Researcher: The target is an immunity 8 family protein from an unclassified Bradyrhizobium.

Target sequence: MRATLKSLVPNDYPSLEQFTPDDEQNFGLWLTLDIGPADSDGAEIFQLLYCSPIWFHEHELGDGVRSGEHTVFTKIYDRHALVAFVESRVQACEGIDWHEIALKLSRLFHWEFDGYSPST

Starting nanobody, numbered sequentially: QVQLVESGGGSVQAGGSLRLSCVASGDTFSVYAYGWFRQAPGKEREGVAALSVRSGFAYYADSVKGRFTVSLDNAKNTVYLQMNSLKPEDTALYYCAADILVRRPNGRLDTDVYWGQGTQVTVSA

Folding the sequences together gives this model.
């Protein structure tokens, strides 16, 4: 079984094409990814923060320690490079079933069921 | 806002079966996942099963795999837990949960969880 990216949209804009940062070197964008099996219409929800390091410092770092999990960094905004990166990582995920694939994807993207373990 | 009402609990002998129901009402369009949880006396609440609304995939605790099945009837907004081959250790108060995505001011999506009141399942040896 292999994964496919069904959609990639910013949370605050109708599409990635409708987002243009005021400063291409200082931006942050929360993204929702719909990812599911390549041979079906179903999808599950994943999240990603796409930002510059300057933006992350200004908006996500306080006085304490903050994990960089599920964050993709770039010096300069480039939506085509982002899409290519995400598609490449999604296509690299294979598994026996969807659960195995979703666990692999959760290393990079915040999976909707991450931390939502039936055993916990 | 989502309301959840469980039913179908009861007493059964070991090896028996029960089917729990959870009727969801309110803003059910926003629910992306339903879950079943249980809490036995003196123990912490544990997840039993979960169902993704959009993918249809189900996730189970190891202790119930192959015995329990979660399903959703979208037309009735009802989530079921079919419990087969019941064991005394399955005795617990069973809760239905609904997960809704909410957007925080910074643009991140977070999960808010809505809970039912629970239905008791008792399995005698």
């Amino acid at each position: 079984m292999r994964a496919t990216l069904k959609s990639l949209v910013p949370n605050d804009y109708p599409s990635l094409e409708q987002f243009t940062p005021d400063d291409e070197q200082n931006f942050g964008l929360w993204l929702t990814l719909d990812i599911g099996p390549a041979d079906s219409d179903g999808a599950e929800i994943f999240q990603l923060l796409y930002c510059s390091p300057i933006w992350f410092h200004e908006h996500e770092l306080g006085d304490g320690v903050r994990s960089g999990e599920h964050t993709v960094f770039t010096k300069i905004y480039d939506r085509h490079a982002l899409v290519a990166f995400v598609e490449s990582r999604v296509q690299a995920c294979e598994g026996i079933d969807w659960h195995e694939i979703a666990l692999k994807l959760s290393r990079l993207f915040h999976w909707e069921f991450d931390g939502y373990s039936p055993s916990t | 806002q989502v309301q959840l009402v469980e039913s179908g609990g009861g007493s059964v002998q070991a090896g028996g079966s029960l089917r729990l129901s959870c009727v969801a009402s309110g803003d059910t369009f926003s629910v992306y996942a339903y879950g079943w949880f249980r809490q036995a006396p003196g123990k912490e609440r544990e997840g039993v099963a979960a169902l993704s609304v959009r993918s249809g995939f189900a996730y189970y605790a190891d202790s119930v795999k192959g015995r329990f099945t979660v399903s959703l009837d979208n037309a009735k907004n009802t989530v079921y837990l079919q419990m087969n081959s019941l064991k005394p250790e399955d005795t617990a108060l069973y809760y239905c949960a609904a997960d809704i995505l909410v957007r925080r001011p910074n643009g991140r999506l977070d999960t808010d969880v809505y809970w039912g009141q629970g239905t008791q399942v008792t399995v005698s040896a």

Modeller: Every structure and outcome here is a computed prediction, with no lab measurement behind it.

Researcher: With L51G and F57N in CDR2, does the nanobody hold onto the target as well as before?

Modeller: No, it is predicted to hold on less well. F57 rests against the target's P37 and W98, and asparagine trades that for a hydrogen bond to target E44. G51 loses a faint contact with target F113. Lost hydrophobic packing may be the cost, but either mutation could be responsible.

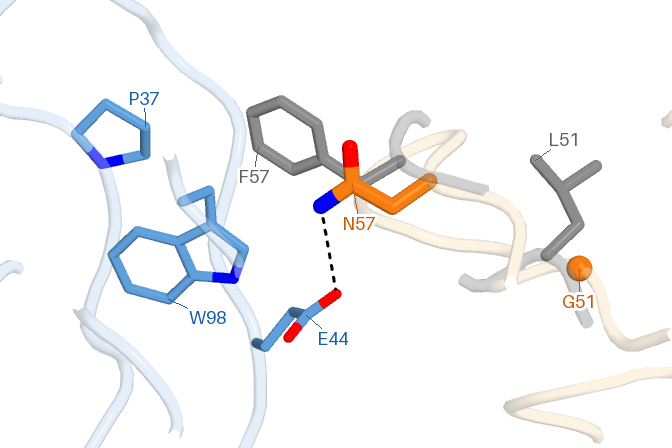
F57N and L51G near target P37, E44 and W98, with old side chains gray, new ones orange and target residues blue. Here and below, any dashes link polar atoms that lie close in one sampled model; a bond that most other predictions lack is treated as absent in the text.

Researcher: Which way does binding move with D99M and I100E in CDR3?

Modeller: Upward, in the prediction, making this the running best. Position 99 still lies against target Y116, position 100 still has no stable contact, and binder Y32 gains a hydrogen bond to the backbone of target E112. Methionine plausibly suits an aromatic neighbour better than aspartate, though its effect isn't isolated.

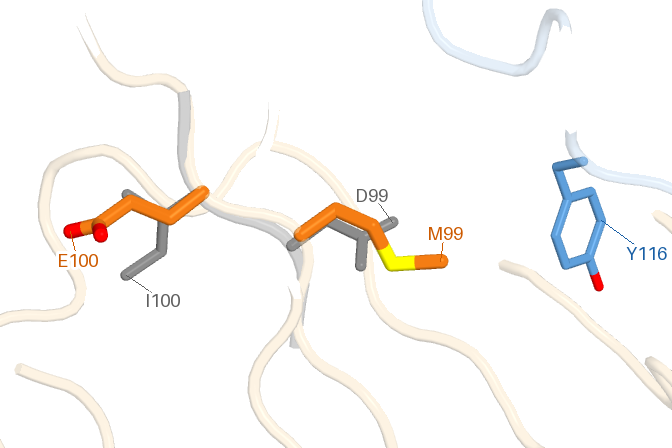
D99M and I100E with target Y116.

Researcher: What do F57G and, in CDR3, R103I do to complex formation?

Modeller: It is predicted to be strongly disfavoured. R103 forms a salt bridge with target D12 and a hydrogen bond to the backbone of target N11, whereas isoleucine merely leans on N11. Glycine also gives up the target's P37 and W98, so two separate patches lose contacts.

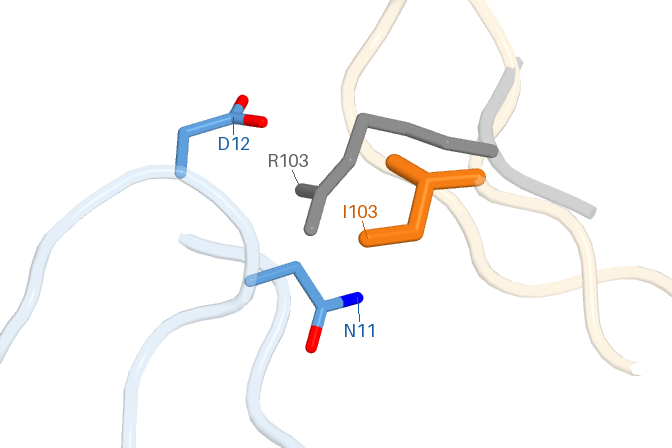
R103I with target N11 and D12.

Researcher: D110E in CDR3: good idea or bad?

Modeller: Neither, really. Predicted binding holds steady, and the mutation isn't kept. Neither acid engages the target consistently, and a new contact between binder T111 and target Y116 brings no evident benefit.

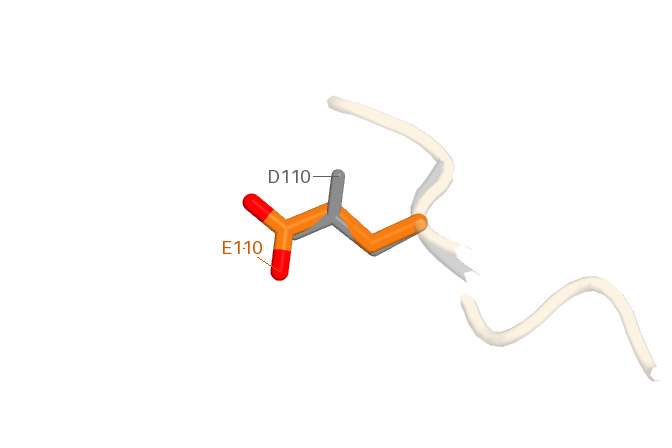
D110E, with no target residue close enough to draw.

Researcher: I need something at least as good as the running best. Does Y59H in CDR2 with R108T in CDR3 clear that bar?

Modeller: No, it is predicted to fall far short. Histidine keeps tyrosine's contacts with the target's E44, H99, W111 and F113, adding a hydrogen bond to H99. Threonine, like arginine, touches target W30. Both replacements are smaller, but the contacts don't explain the drop.

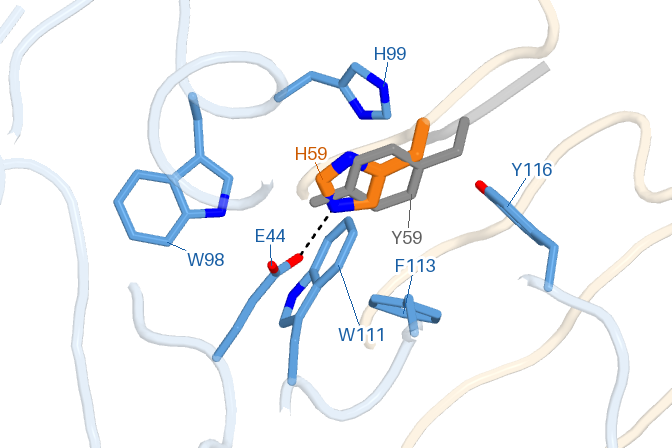
Y59H among target E44, W98, H99, W111, F113 and Y116.

Researcher: Are L101R and R103W in CDR3 likely to make the binder stickier?

Modeller: No, it is expected to be much less sticky. R101 swaps leucine's packing against target I45 for a salt bridge with target E112. W103 rests on target N11 but loses arginine's bonds to N11 and D12. The new charge pair apparently cannot compensate.

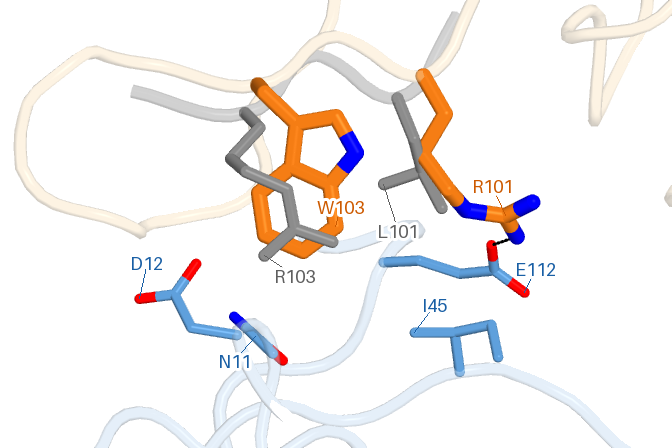
R103W and L101R with target N11, D12, I45 and E112.

Researcher: Does the design with S55Y in CDR2 hold on as well?

Modeller: No, its predicted hold is far weaker. S55 hydrogen-bonds to target E44 and pairs backbone to backbone with target A43. Tyrosine loses both bonds and lies over the target's G42 and A43, while binder S52 stops packing against E44. The ring is probably too bulky for this close polar fit.

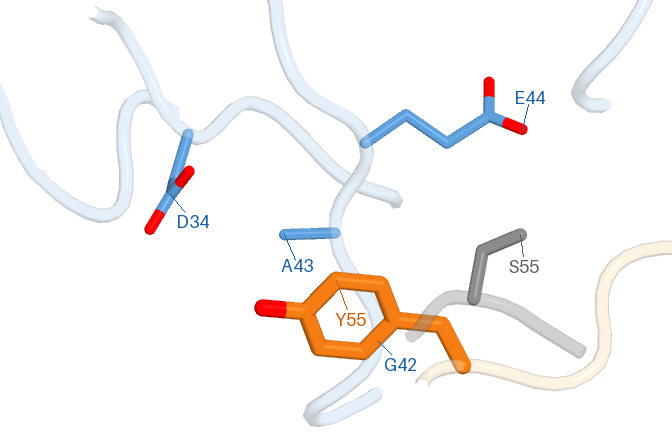
S55Y with target D34, G42, A43 and E44.

Researcher: In which direction does R108I take binding?

Modeller: Downward, by prediction. Isoleucine still meets target W30, and binder L109 adds a contact with target T32. Arginine's flat, charged end may suit the tryptophan ring better, perhaps through cation–π attraction.

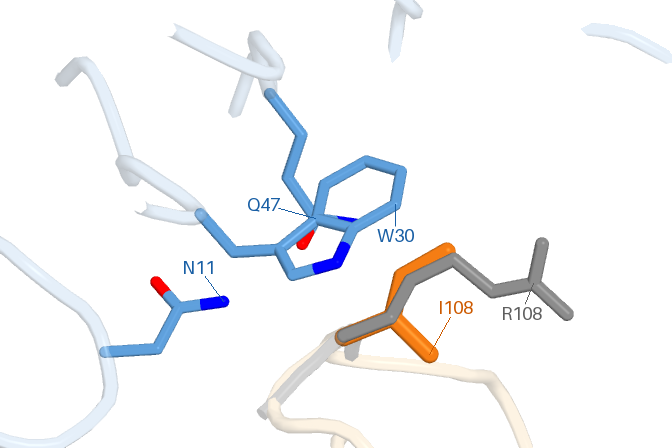
R108I with target N11, W30 and Q47.

Researcher: How do R54T in CDR2 and N106I in CDR3 affect complex formation?

Modeller: It is predicted to be disfavoured. Threonine replaces the salt bridge to target D34 with hydrogen bonds to the backbone of target A43. I106 loses only glancing contacts with the target's W30 and E60, so the missing charge pair is the likelier cause, though unproven.

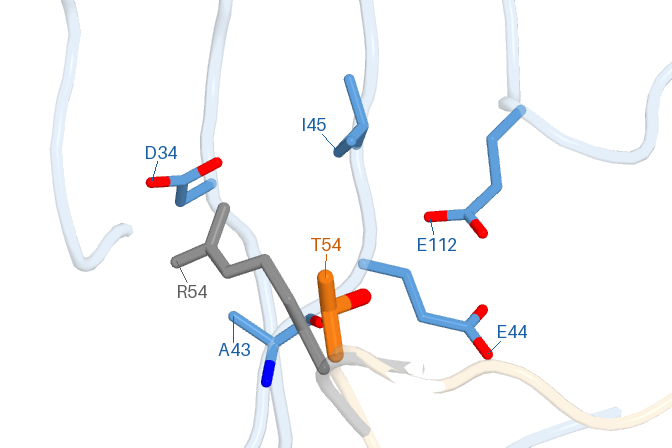
R54T with target D34, A43, E44, I45 and E112.

Researcher: Is L51V with S55F a good idea for binding?

Modeller: A bad one: predicted affinity drops sharply. Like tyrosine, F55 lies over the target's G42 and A43 and forfeits the hydrogen bonds to A43 and E44. V51 loses just a light touch on target F113. The resemblance to S55Y suggests that bulk at 55 is again the trouble.

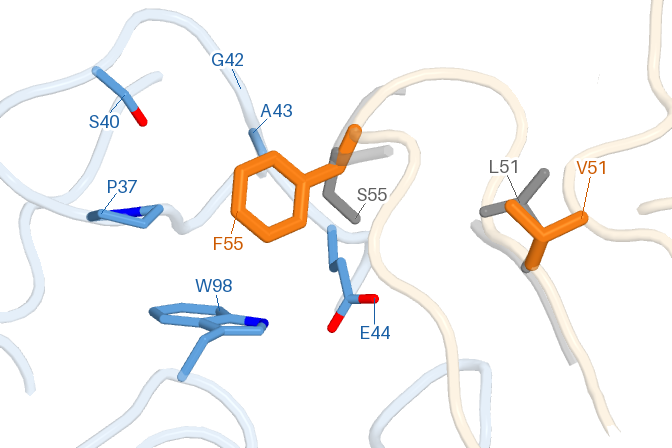
S55F and L51V with target P37, G42, A43, E44 and W98.

Researcher: Does Y32L in CDR1 at least match the running best?

Modeller: No, it falls short in the prediction. Leucine still touches target E112, but loses the hydrogen bond to its backbone and the contact with target I45. A purely hydrophobic side chain seems insufficient here.

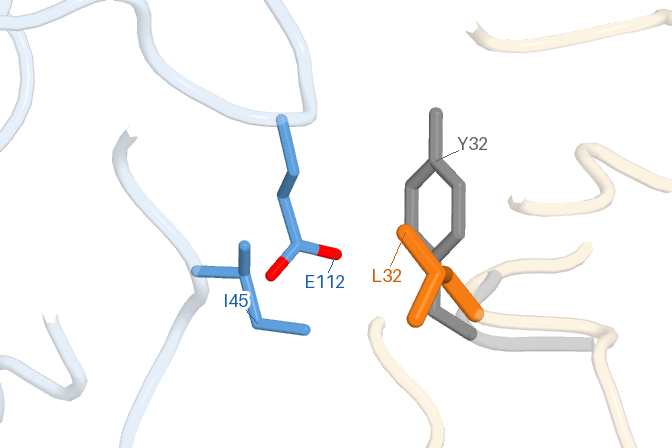
Y32L with target I45 and E112.

Researcher: Would F57I make the binder stickier?

Modeller: No, predicted binding is about unchanged, so F57 stays. Isoleucine lets go of target P37 but still covers target W98, to which binder Y59 gains a hydrogen bond. Position 57 apparently can do without a ring if hydrophobic bulk remains.

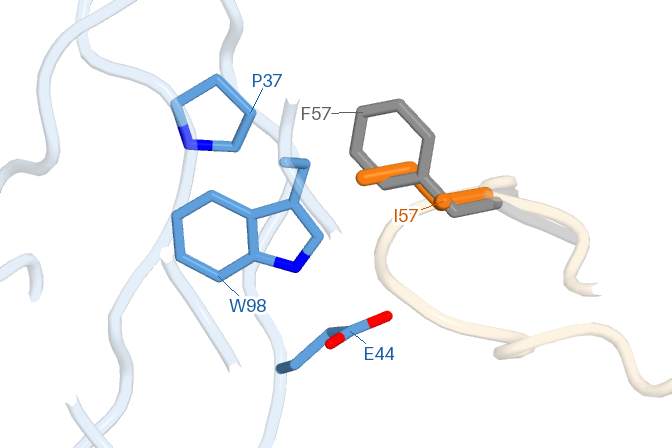
F57I with target P37, E44 and W98.

Researcher: With A33G in CDR1, does it still hold on as well?

Modeller: Yes, even better by prediction, and this becomes the running best. Glycine only grazes target F113, where alanine packs. Binder Y32 now meets F113 instead of target I45, while binder S52 and Y59 gain hydrogen bonds to target E44 and W98, respectively. Removing the methyl may let these neighbours settle more closely.

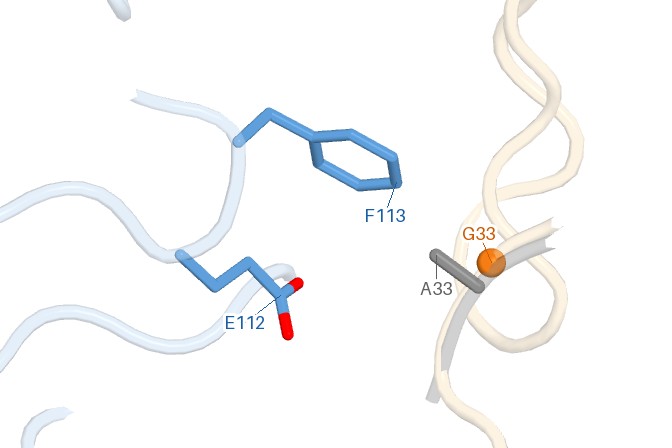
A33G with target E112 and F113.

Researcher: Does P105S in CDR3 shift binding either way?

Modeller: No shift is predicted, and proline stays. Neither residue makes lasting contact with the target.

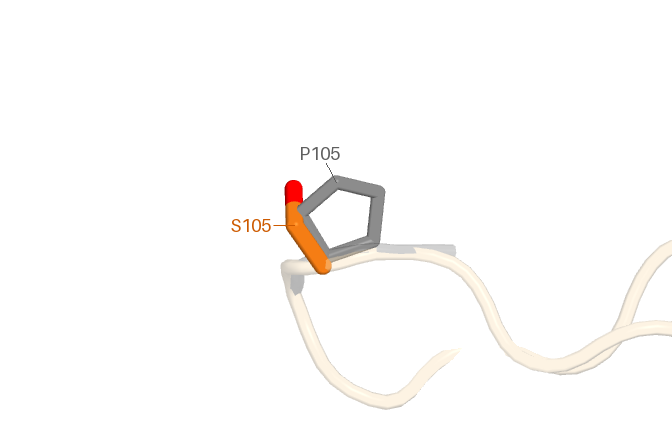
P105S, with no target residue near enough to show.

Researcher: What is the outlook for complex formation with F57G and N106W?

Modeller: It is predicted to be strongly disfavoured. Glycine abandons the target's P37 and W98, and binder Y59 loses its hydrogen bond to W98. W106, like asparagine, only brushes the target around W30. Both designs containing F57G fare much worse, which implicates it, although it never appears alone.

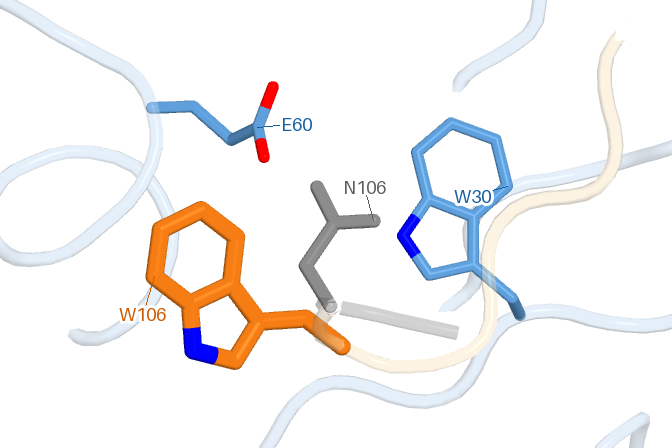
N106W with target W30 and E60.

Researcher: Y32R with S55D: good or bad for binding?

Modeller: Neither. Modelled binding holds steady, and the pair isn't kept. R32 forms a salt bridge with target E112 in place of the backbone hydrogen bond. D55 loses serine's hydrogen bond to target E44 and puts a negative charge beside that acid. A gain and a penalty may be cancelling.

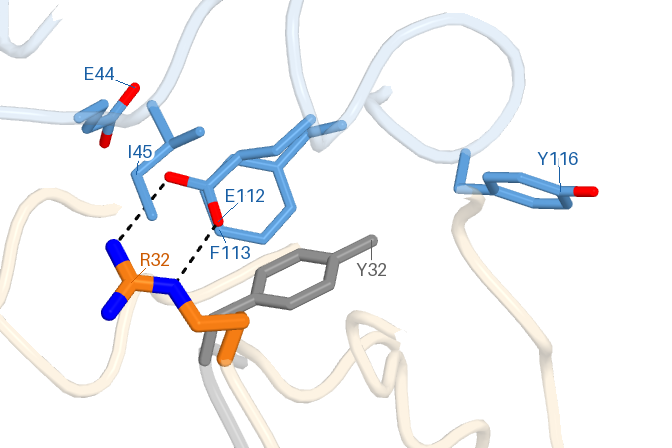
Y32R with target E44, I45, E112, F113 and Y116.

Researcher: Does S30N in CDR1 with M99F in CDR3 meet the bar set by the running best?

Modeller: Yes, it is predicted to surpass it, and both mutations are kept. Position 30 has no stable contact either way. F99, like methionine, sits against the target's F113 and Y116, while binder L101 loses contact with target I45. Packing between aromatic rings plausibly explains the gain, but S30N could contribute.

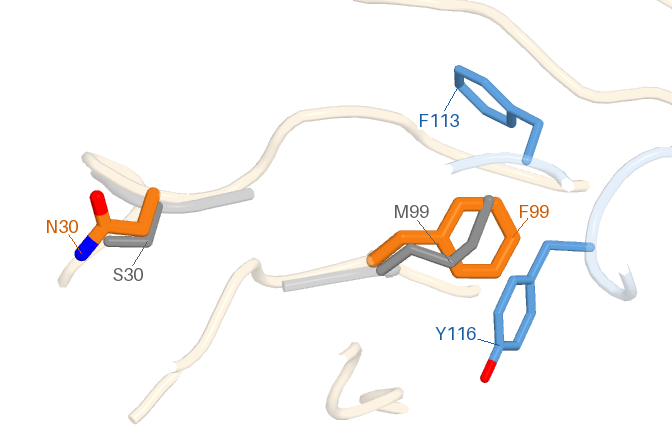
M99F and S30N with target F113 and Y116.

Researcher: Which design is best overall?

Modeller: That one, carrying S30N, A33G, D99F and I100E relative to the start. It is predicted to bind far better than the starting nanobody, with a confidently modelled interface.

Final sequence: QVQLVESGGGSVQAGGSLRLSCVASGDTFNVYGYGWFRQAPGKEREGVAALSVRSGFAYYADSVKGRFTVSLDNAKNTVYLQMNSLKPEDTALYYCAAFELVRRPNGRLDTDVYWGQGTQVTVSA

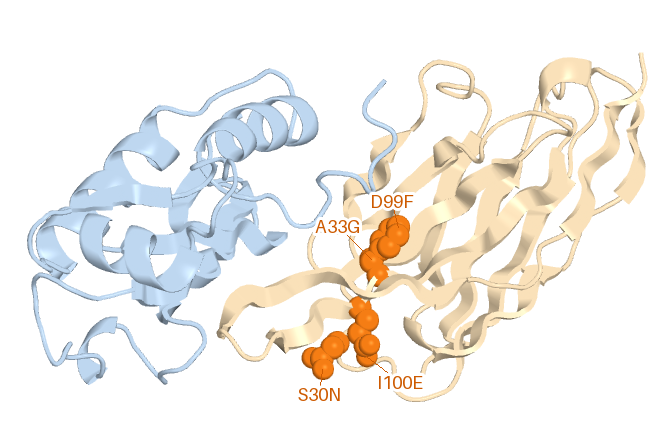
The final complex, with the target pale blue, the binder pale orange and side chains that differ from the start as orange spheres.

Researcher: So what does this target want from a binder?

Modeller: The predictions favour hydrophobic residues against its rings: phenylalanine at binder position 99 for target F113 and Y116, and phenylalanine or isoleucine at 57 for target W98. They favour glycine at 33, with tyrosines at 32 and 59 that both pack and hydrogen-bond. Binder serines 52 and 55 suit target E44, and arginines 54, 103 and 108 suit target D34, D12 and W30, respectively.

They argue against aromatic bulk at 55, leucine at 32 and isoleucine at 108. Less directly, from paired mutations, they also argue against stripping the hydrophobic side chain from 57 or giving up the salt bridges at 54 and 103.